# A minibinder on the sheet edge of RelE

The binder covered a surface of the Bacillota addiction module toxin RelE formed by its N-terminal strand, a neighboring strand and the flanking helices. All structures and binding outcomes described here came from computation, not experiment.

Target sequence: MTRAFIQTAEFSRNWDRLGFDDEDLRLLELDIMKHPDKYPVMQGTGGLRKARVALENKGKSGGARVCYVDFVFAETVYLITVFGKKEKANLSKEERNNIKKVIEALKKSLGGE

Starting 68-residue binder: MPRREYTPEERAAIRRAGRELLRERGLVEISNARTDEQYVELFERFLRHNGPGARRRFAELYEAALRQ

Folding the sequences together gives this model.
């Protein structure tokens, strides 16, 4: 089932900054569509998942983490943010709380109000 | 999105208005829309799930985009 993939501004900026291009994004989108449950939900986030993406092809090491949410009922994936493992070990408590708020706002809009 | 057949100019206006609506919501792009035709399809799906307020706002933005 084809999903719409929608980027936040933060994802877009960080994707470009890390040196990823449109082909890299297409491959990520295909991976998510093929394996919808591959990446587990992070507790306490309202549905956020983390996918690993390689950075070695970009002259960097440690890989990157793409944070996204998949609203199956709406056939839509939101690409929330991405970061390099060398930049950040994990999302902070504040970042997780803010992402939870974003996800809840998206859920409300997707309810067809 | 009342029309099935759009001109290339209309599809481009839909993409511009759609991106503006997304921007108003803190979003940027439907990233897996590789053509304007695919964008229209995926954006109509977005509107279906986002209620009448989104549809009304899109209509305003679309009319403005057609004048560009």
């Amino acid at each position: 089932m084809t999903r719409a993939f929608i980027q936040t501004a933060e994802f877009s900026r960080n994707w470009d900054r890390l040196g990823f291009d449109d082909e890299d994004l297409r491959l990520l989108e295909l991976d998510i569509m093929k394996h919808p449950d591959k990446y587990p939900v992070m507790q306490g986030t309202g549905g956020l998942r983390k996918a690993r993406v390689a950075l070695e092809n970009k002259g960097k090491s440690g890989g990157a983490r793409v944070c996204y949410v998949d609203f199956v009922f709406a056939e839509t994936v939101y690409l929330i943010t991405v970061f390099g493992k060398k930049e950040k070990a994990n999302l902070s408590k504040e970042e997780r709380n803010n992402i939870k708020k974003v996800i809840e706002a998206l859920k409300k809009s997707l309810g067809g109000e | 999105m009342p029309r099935r057949e759009y001109t290339p100019e209309e599809r481009a206006a839909i993409r511009r208005a759609g991106r503006e609506l997304l921007r108003e919501r803190g979003l940027v792009e439907i990233s897996n829309a590789r053509t304007d035709e695919q964008y229209v399809e995926l954006f109509e799906r977005f509107l279906r799930h986002n209620g009448p307020g989104a549809r009304r706002r899109f209509a305003e933005l679309y009319e403005a985009a057609l004048r560009q």

A binder loop paired with the target strand at Phe5 and Gln7, and the binder's second helix lay alongside. Each variant was compared with the parent sequence, the best design up to that point.

## The pairing loop and its surroundings

E29F replaced a binder loop glutamate whose backbone hydrogen-bonded to target Gln7. Predicted affinity decreased. Phenylalanine kept that bond and packed against Gln7, so the contacts did not explain the loss.

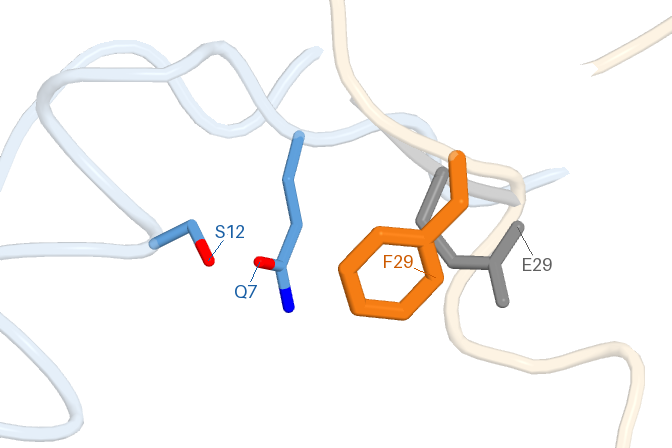
E29F near target Gln7 and Ser12, with the old side chain gray, the new one orange and target residues blue. Only one of the repeated predictions is pictured each time, with dashes for its possible hydrogen bonds; only those that persist from model to model count as bonds in the text.

S31L+H49L altered two binder sites. Loop Ser31 had hydrogen-bonded to target Phe5 and Glu29 and touched Gln7, while His49 in the second helix rested on target Ala74. The variant came out far behind in the prediction, with no reliable binding arrangement. Leucine cannot make serine's side-chain hydrogen bonds, but either replacement could have contributed.

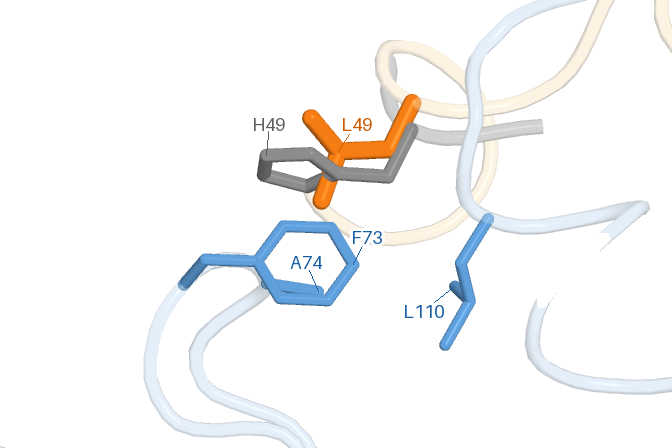
H49L overlaid on the earlier design's pose, beside target Phe73, Ala74 and Leu110.

E29D shortened the binder glutamate that paired with target Gln7. Predicted affinity increased, and this became the parent sequence. Aspartate only grazed the strand, while neighboring binder Val28 gained packing against Gln7. The benefit may have come from a subtle adjustment of the loop.

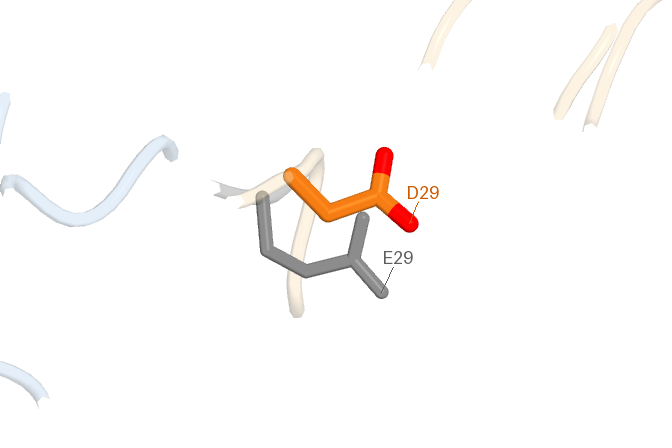
E29D, with no target residue close enough to be drawn.

L27S changed a binder loop leucine nestled against target Ile6, Thr8 and Tyr78. The variant was greatly inferior by the score. Serine scarcely reached those residues, and binder Ile30 also lost its contact with Ile6. A small polar side chain probably left this largely hydrophobic patch poorly covered.

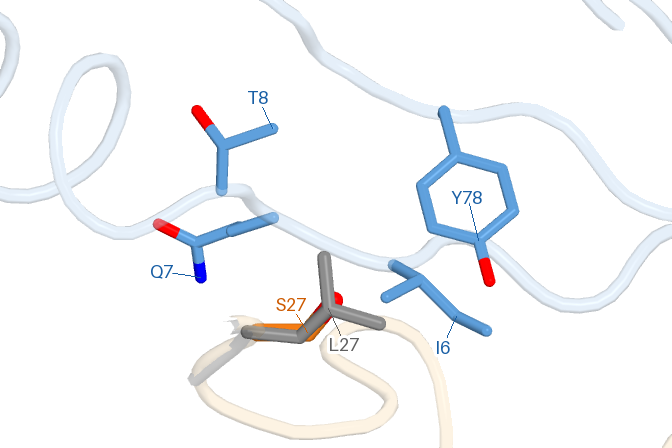
L27S with target Ile6, Gln7, Thr8 and Tyr78.

H49L was next made alone. In the parent sequence, the histidine touched target Ala74 and shared a backbone hydrogen bond with Gly111. The variant came out behind in the prediction. Leucine packed against Ala74 and Leu110 but lacked the backbone bond, suggesting that added grease did not compensate.

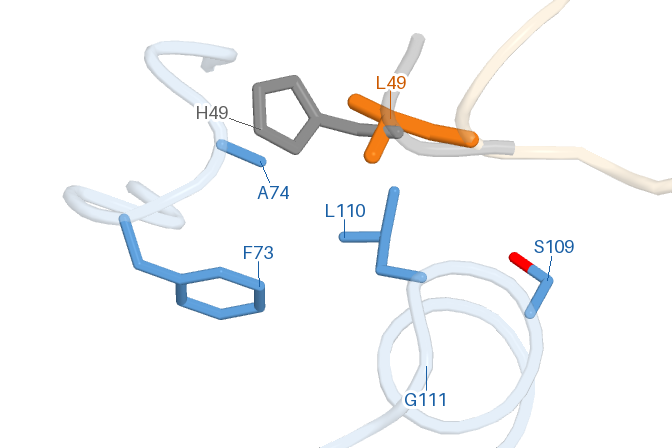
H49L among target Phe73, Ala74, Ser109, Leu110 and Gly111.

S31H put a ring in place of the binder serine bonded to target Phe5 and Glu29. Predicted affinity fell. Histidine retained the backbone pairing and a bond to Glu29, and reached target Leu25 and Arg26. However, the side-chain bond to the Phe5 backbone disappeared, a plausible cause of the decline.

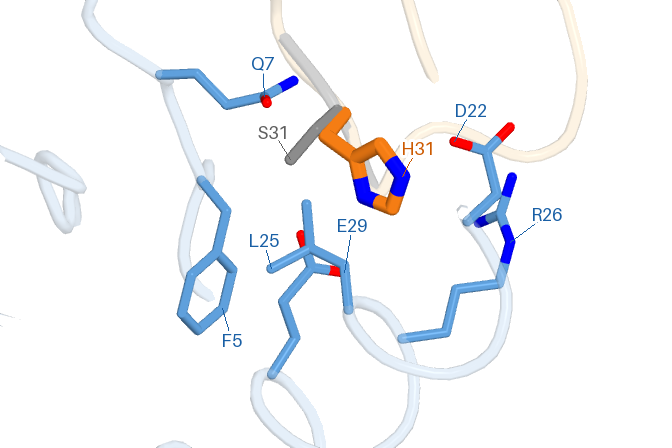
S31H near target Phe5, Gln7, Leu25, Arg26 and Glu29.

S31N+R34M replaced the same serine along with binder loop Arg34, which lay against the similarly charged target Arg26. Predicted affinity decreased sharply, and no dependable complex emerged. Any relief of charge repulsion was apparently insufficient, although the two effects could not be separated.

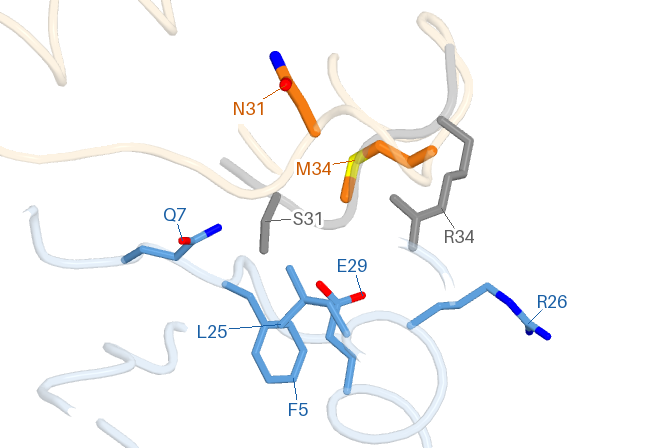
S31N+R34M with target Phe5, Gln7, Leu25, Arg26 and Glu29.

S31D introduced a negative charge where the binder's serine had bonded to target Phe5 and Glu29. The variant was inferior by the score. Aspartate formed new hydrogen bonds with target Gln7 but sat near the negative Glu29. Like histidine, it lost the side-chain bond to the Phe5 backbone, suggesting that serine's small hydroxyl was particularly suited to this site.

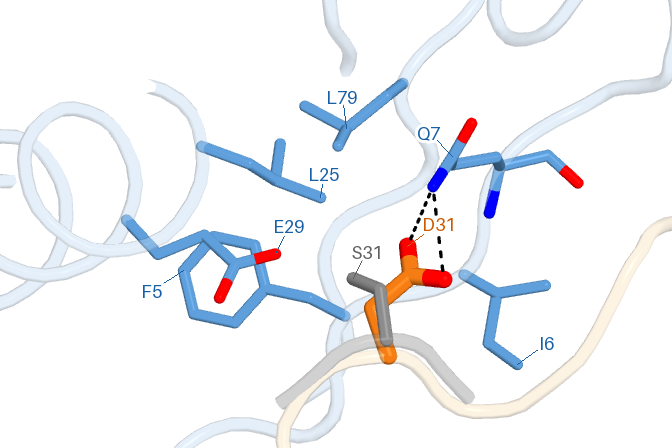
S31D near target Phe5, Ile6, Gln7, Leu25 and Glu29.

N32Q lengthened a binder loop asparagine that hydrogen-bonded to the backbone of target Arg3 and Phe5 and packed against Phe5. The variant fell far behind in the prediction and could not be placed with confidence. One extra methylene probably moved the amide out of register with the strand.

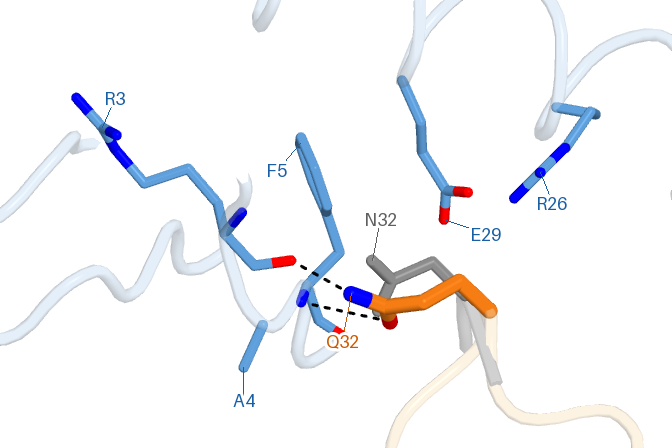
N32Q with target Arg3, Ala4, Phe5, Arg26 and Glu29.

L27I+R34K made two conservative replacements, at the binder leucine covering target Ile6, Thr8 and Tyr78 and the arginine beside target Arg26. Predicted affinity dropped steeply, leaving no trustworthy docked structure. Isoleucine branches closer to the backbone and may have fitted poorly, but the lysine's share was unknown.

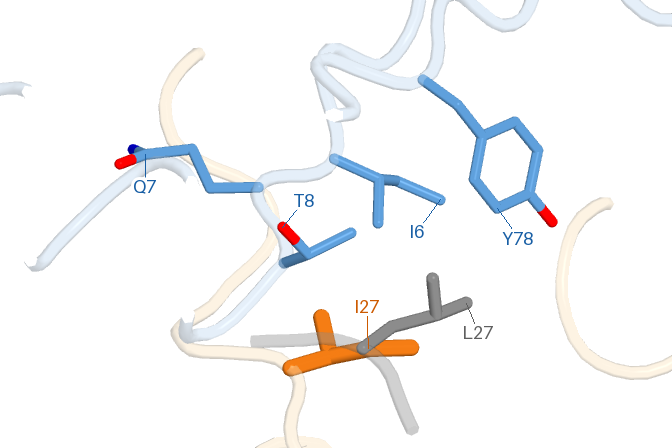
L27I beside target Ile6, Gln7, Thr8 and Tyr78.

## The second helix against the sheet

L42M+F46W changed two residues in the binder's second helix: Leu42 had touched target Ala4, and Phe46 had touched Ile6. The variant was superior by the score, and both replacements were carried forward. Methionine reached Thr2 as well as Ala4, while tryptophan kept the Ile6 contact and hydrogen-bonded to target Tyr78. An indole offers both a broad nonpolar face and a hydrogen-bond donor, which plausibly suited this site, though neither replacement was tested alone.

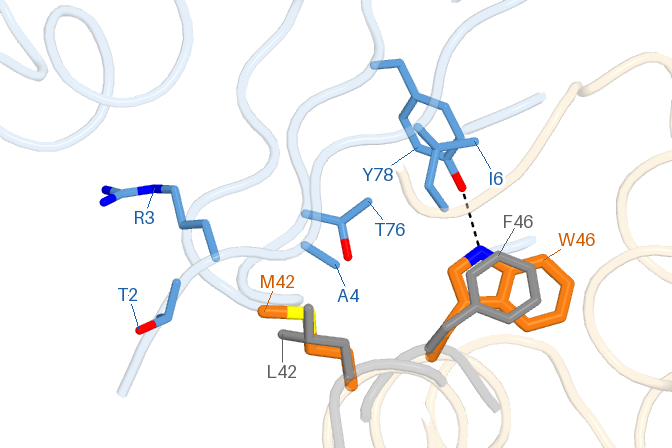
L42M+F46W with target Thr2, Ala4, Ile6, Thr76 and Tyr78.

## Loop residues along the strand

D29E restored the binder's original glutamate where aspartate had only brushed target Phe5, Ile6 and Gln7. Predicted affinity decreased. The backbone bond to Gln7 returned, but binder Val28 lost its packing there. This mirrored the earlier exchange and supported an indirect benefit from aspartate.

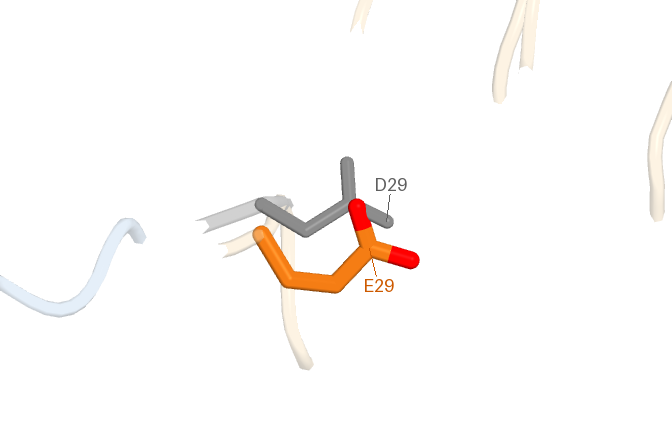
D29E, with no target residue near enough to be shown.

N32Y placed an aromatic ring at the binder asparagine that gripped the backbone of target Arg3 and Phe5. The variant was far inferior by the score. Tyrosine packed against target Phe5, Glu29, Leu30 and Met33 but made neither hydrogen bond, and binder contacts with the target's first two residues were lost. Broader packing seemed a poor substitute for precise polar bonds.

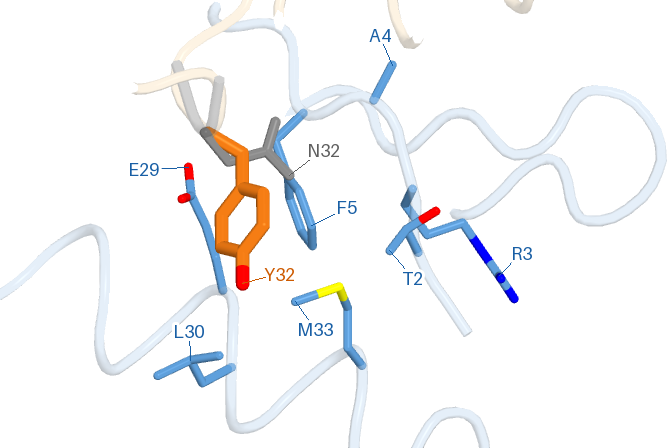
N32Y among target Arg3, Phe5, Glu29, Leu30 and Met33.

L27F+N32K replaced both the binder leucine on target Ile6, Thr8 and Tyr78 and that backbone-binding asparagine. Predicted affinity decreased greatly. Phenylalanine kept the leucine's contacts and added target Leu106, whereas lysine touched Phe5 and Met33 without the hydrogen bonds. Their loss fitted the other results at position 32, but the phenylalanine could not be judged separately.

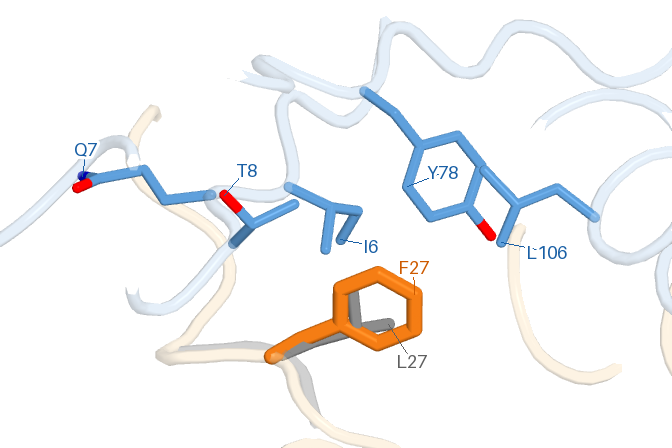
L27F with target Ile6, Gln7, Thr8, Tyr78 and Leu106.

## Beside the target's C-terminal helix

N50L removed a hydrogen bond between the binder's second helix and target Ser109. The variant came out ahead in the prediction and became the parent sequence. Leucine packed against Ser109, and Leu22 in the binder's first helix regained contact with target Ile6. Nonpolar packing may have been worth more here than a hydrogen bond for which water could compete.

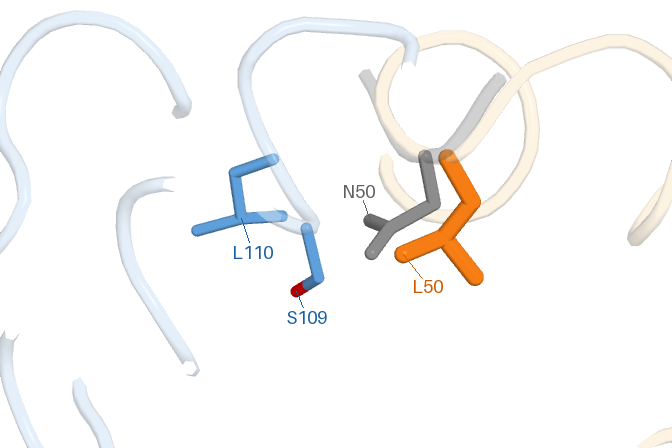
N50L beside target Ser109 and Leu110.

L22F+L50K changed those two binder leucines, which rested on target Ile6 and Ser109, respectively. The variant was markedly inferior by the score, with no credible bound arrangement. Crowding near Ile6 or a charge beside the helix could have been responsible.

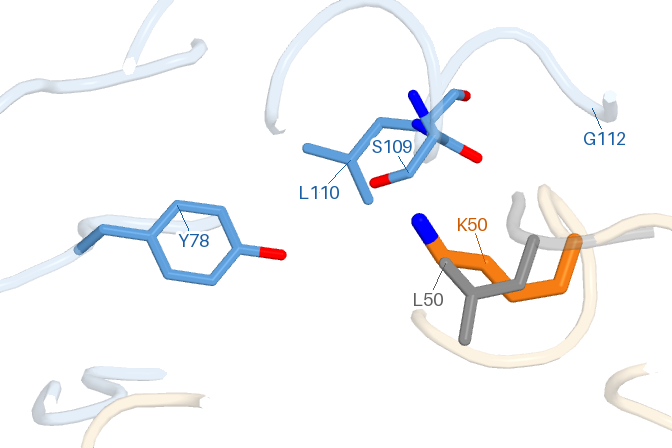
L50K overlaid on the earlier design's pose, near target Tyr78, Ser109, Leu110 and Gly112.

## The interface as a whole

The best design carried E29D+L42M+F46W+N50L. Its interface was modelled with confidence, and its predicted affinity was far above that of the starting binder.

Final sequence: MPRREYTPEERAAIRRAGRELLRERGLVDISNARTDEQYVEMFERWLRHLGPGARRRFAELYEAALRQ

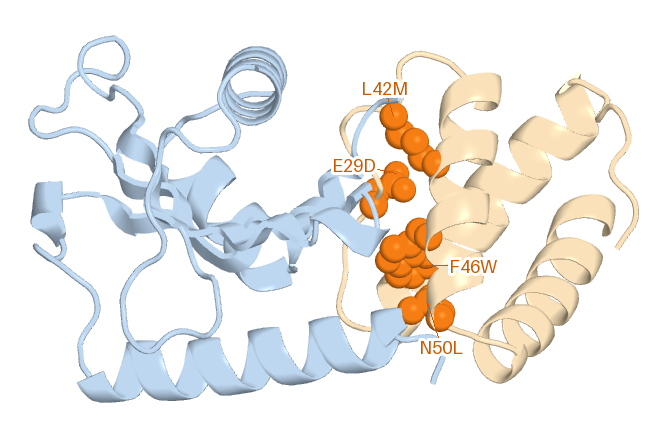
The final complex, with the target pale blue, the binder pale orange and side chains that differ from the start as orange spheres.

The predictions favored a binder that paired with the target's N-terminal strand through the backbones of Val28 and Ser31, reinforced by short polar side chains. Binder Ser31 and Asn32 supplied hydrogen bonds to the backbone of target Phe5 and Arg3, and every variant with a larger residue at either position fared worse. At binder position 29, aspartate was preferred despite making little contact itself.

Around target Ile6 and Tyr78, the models favored hydrophobic cover from binder Leu27, accompanied by Leu22, Ile30 and the jointly introduced Met42 and Trp46. Along the second helix, they preferred histidine at 49 and leucine at 50, while Arg45 retained a salt bridge to target Glu75. The predictions argued against shrinking Leu27 to a polar residue and against trading the loop's hydrogen bonds to the target backbone for bulkier packing.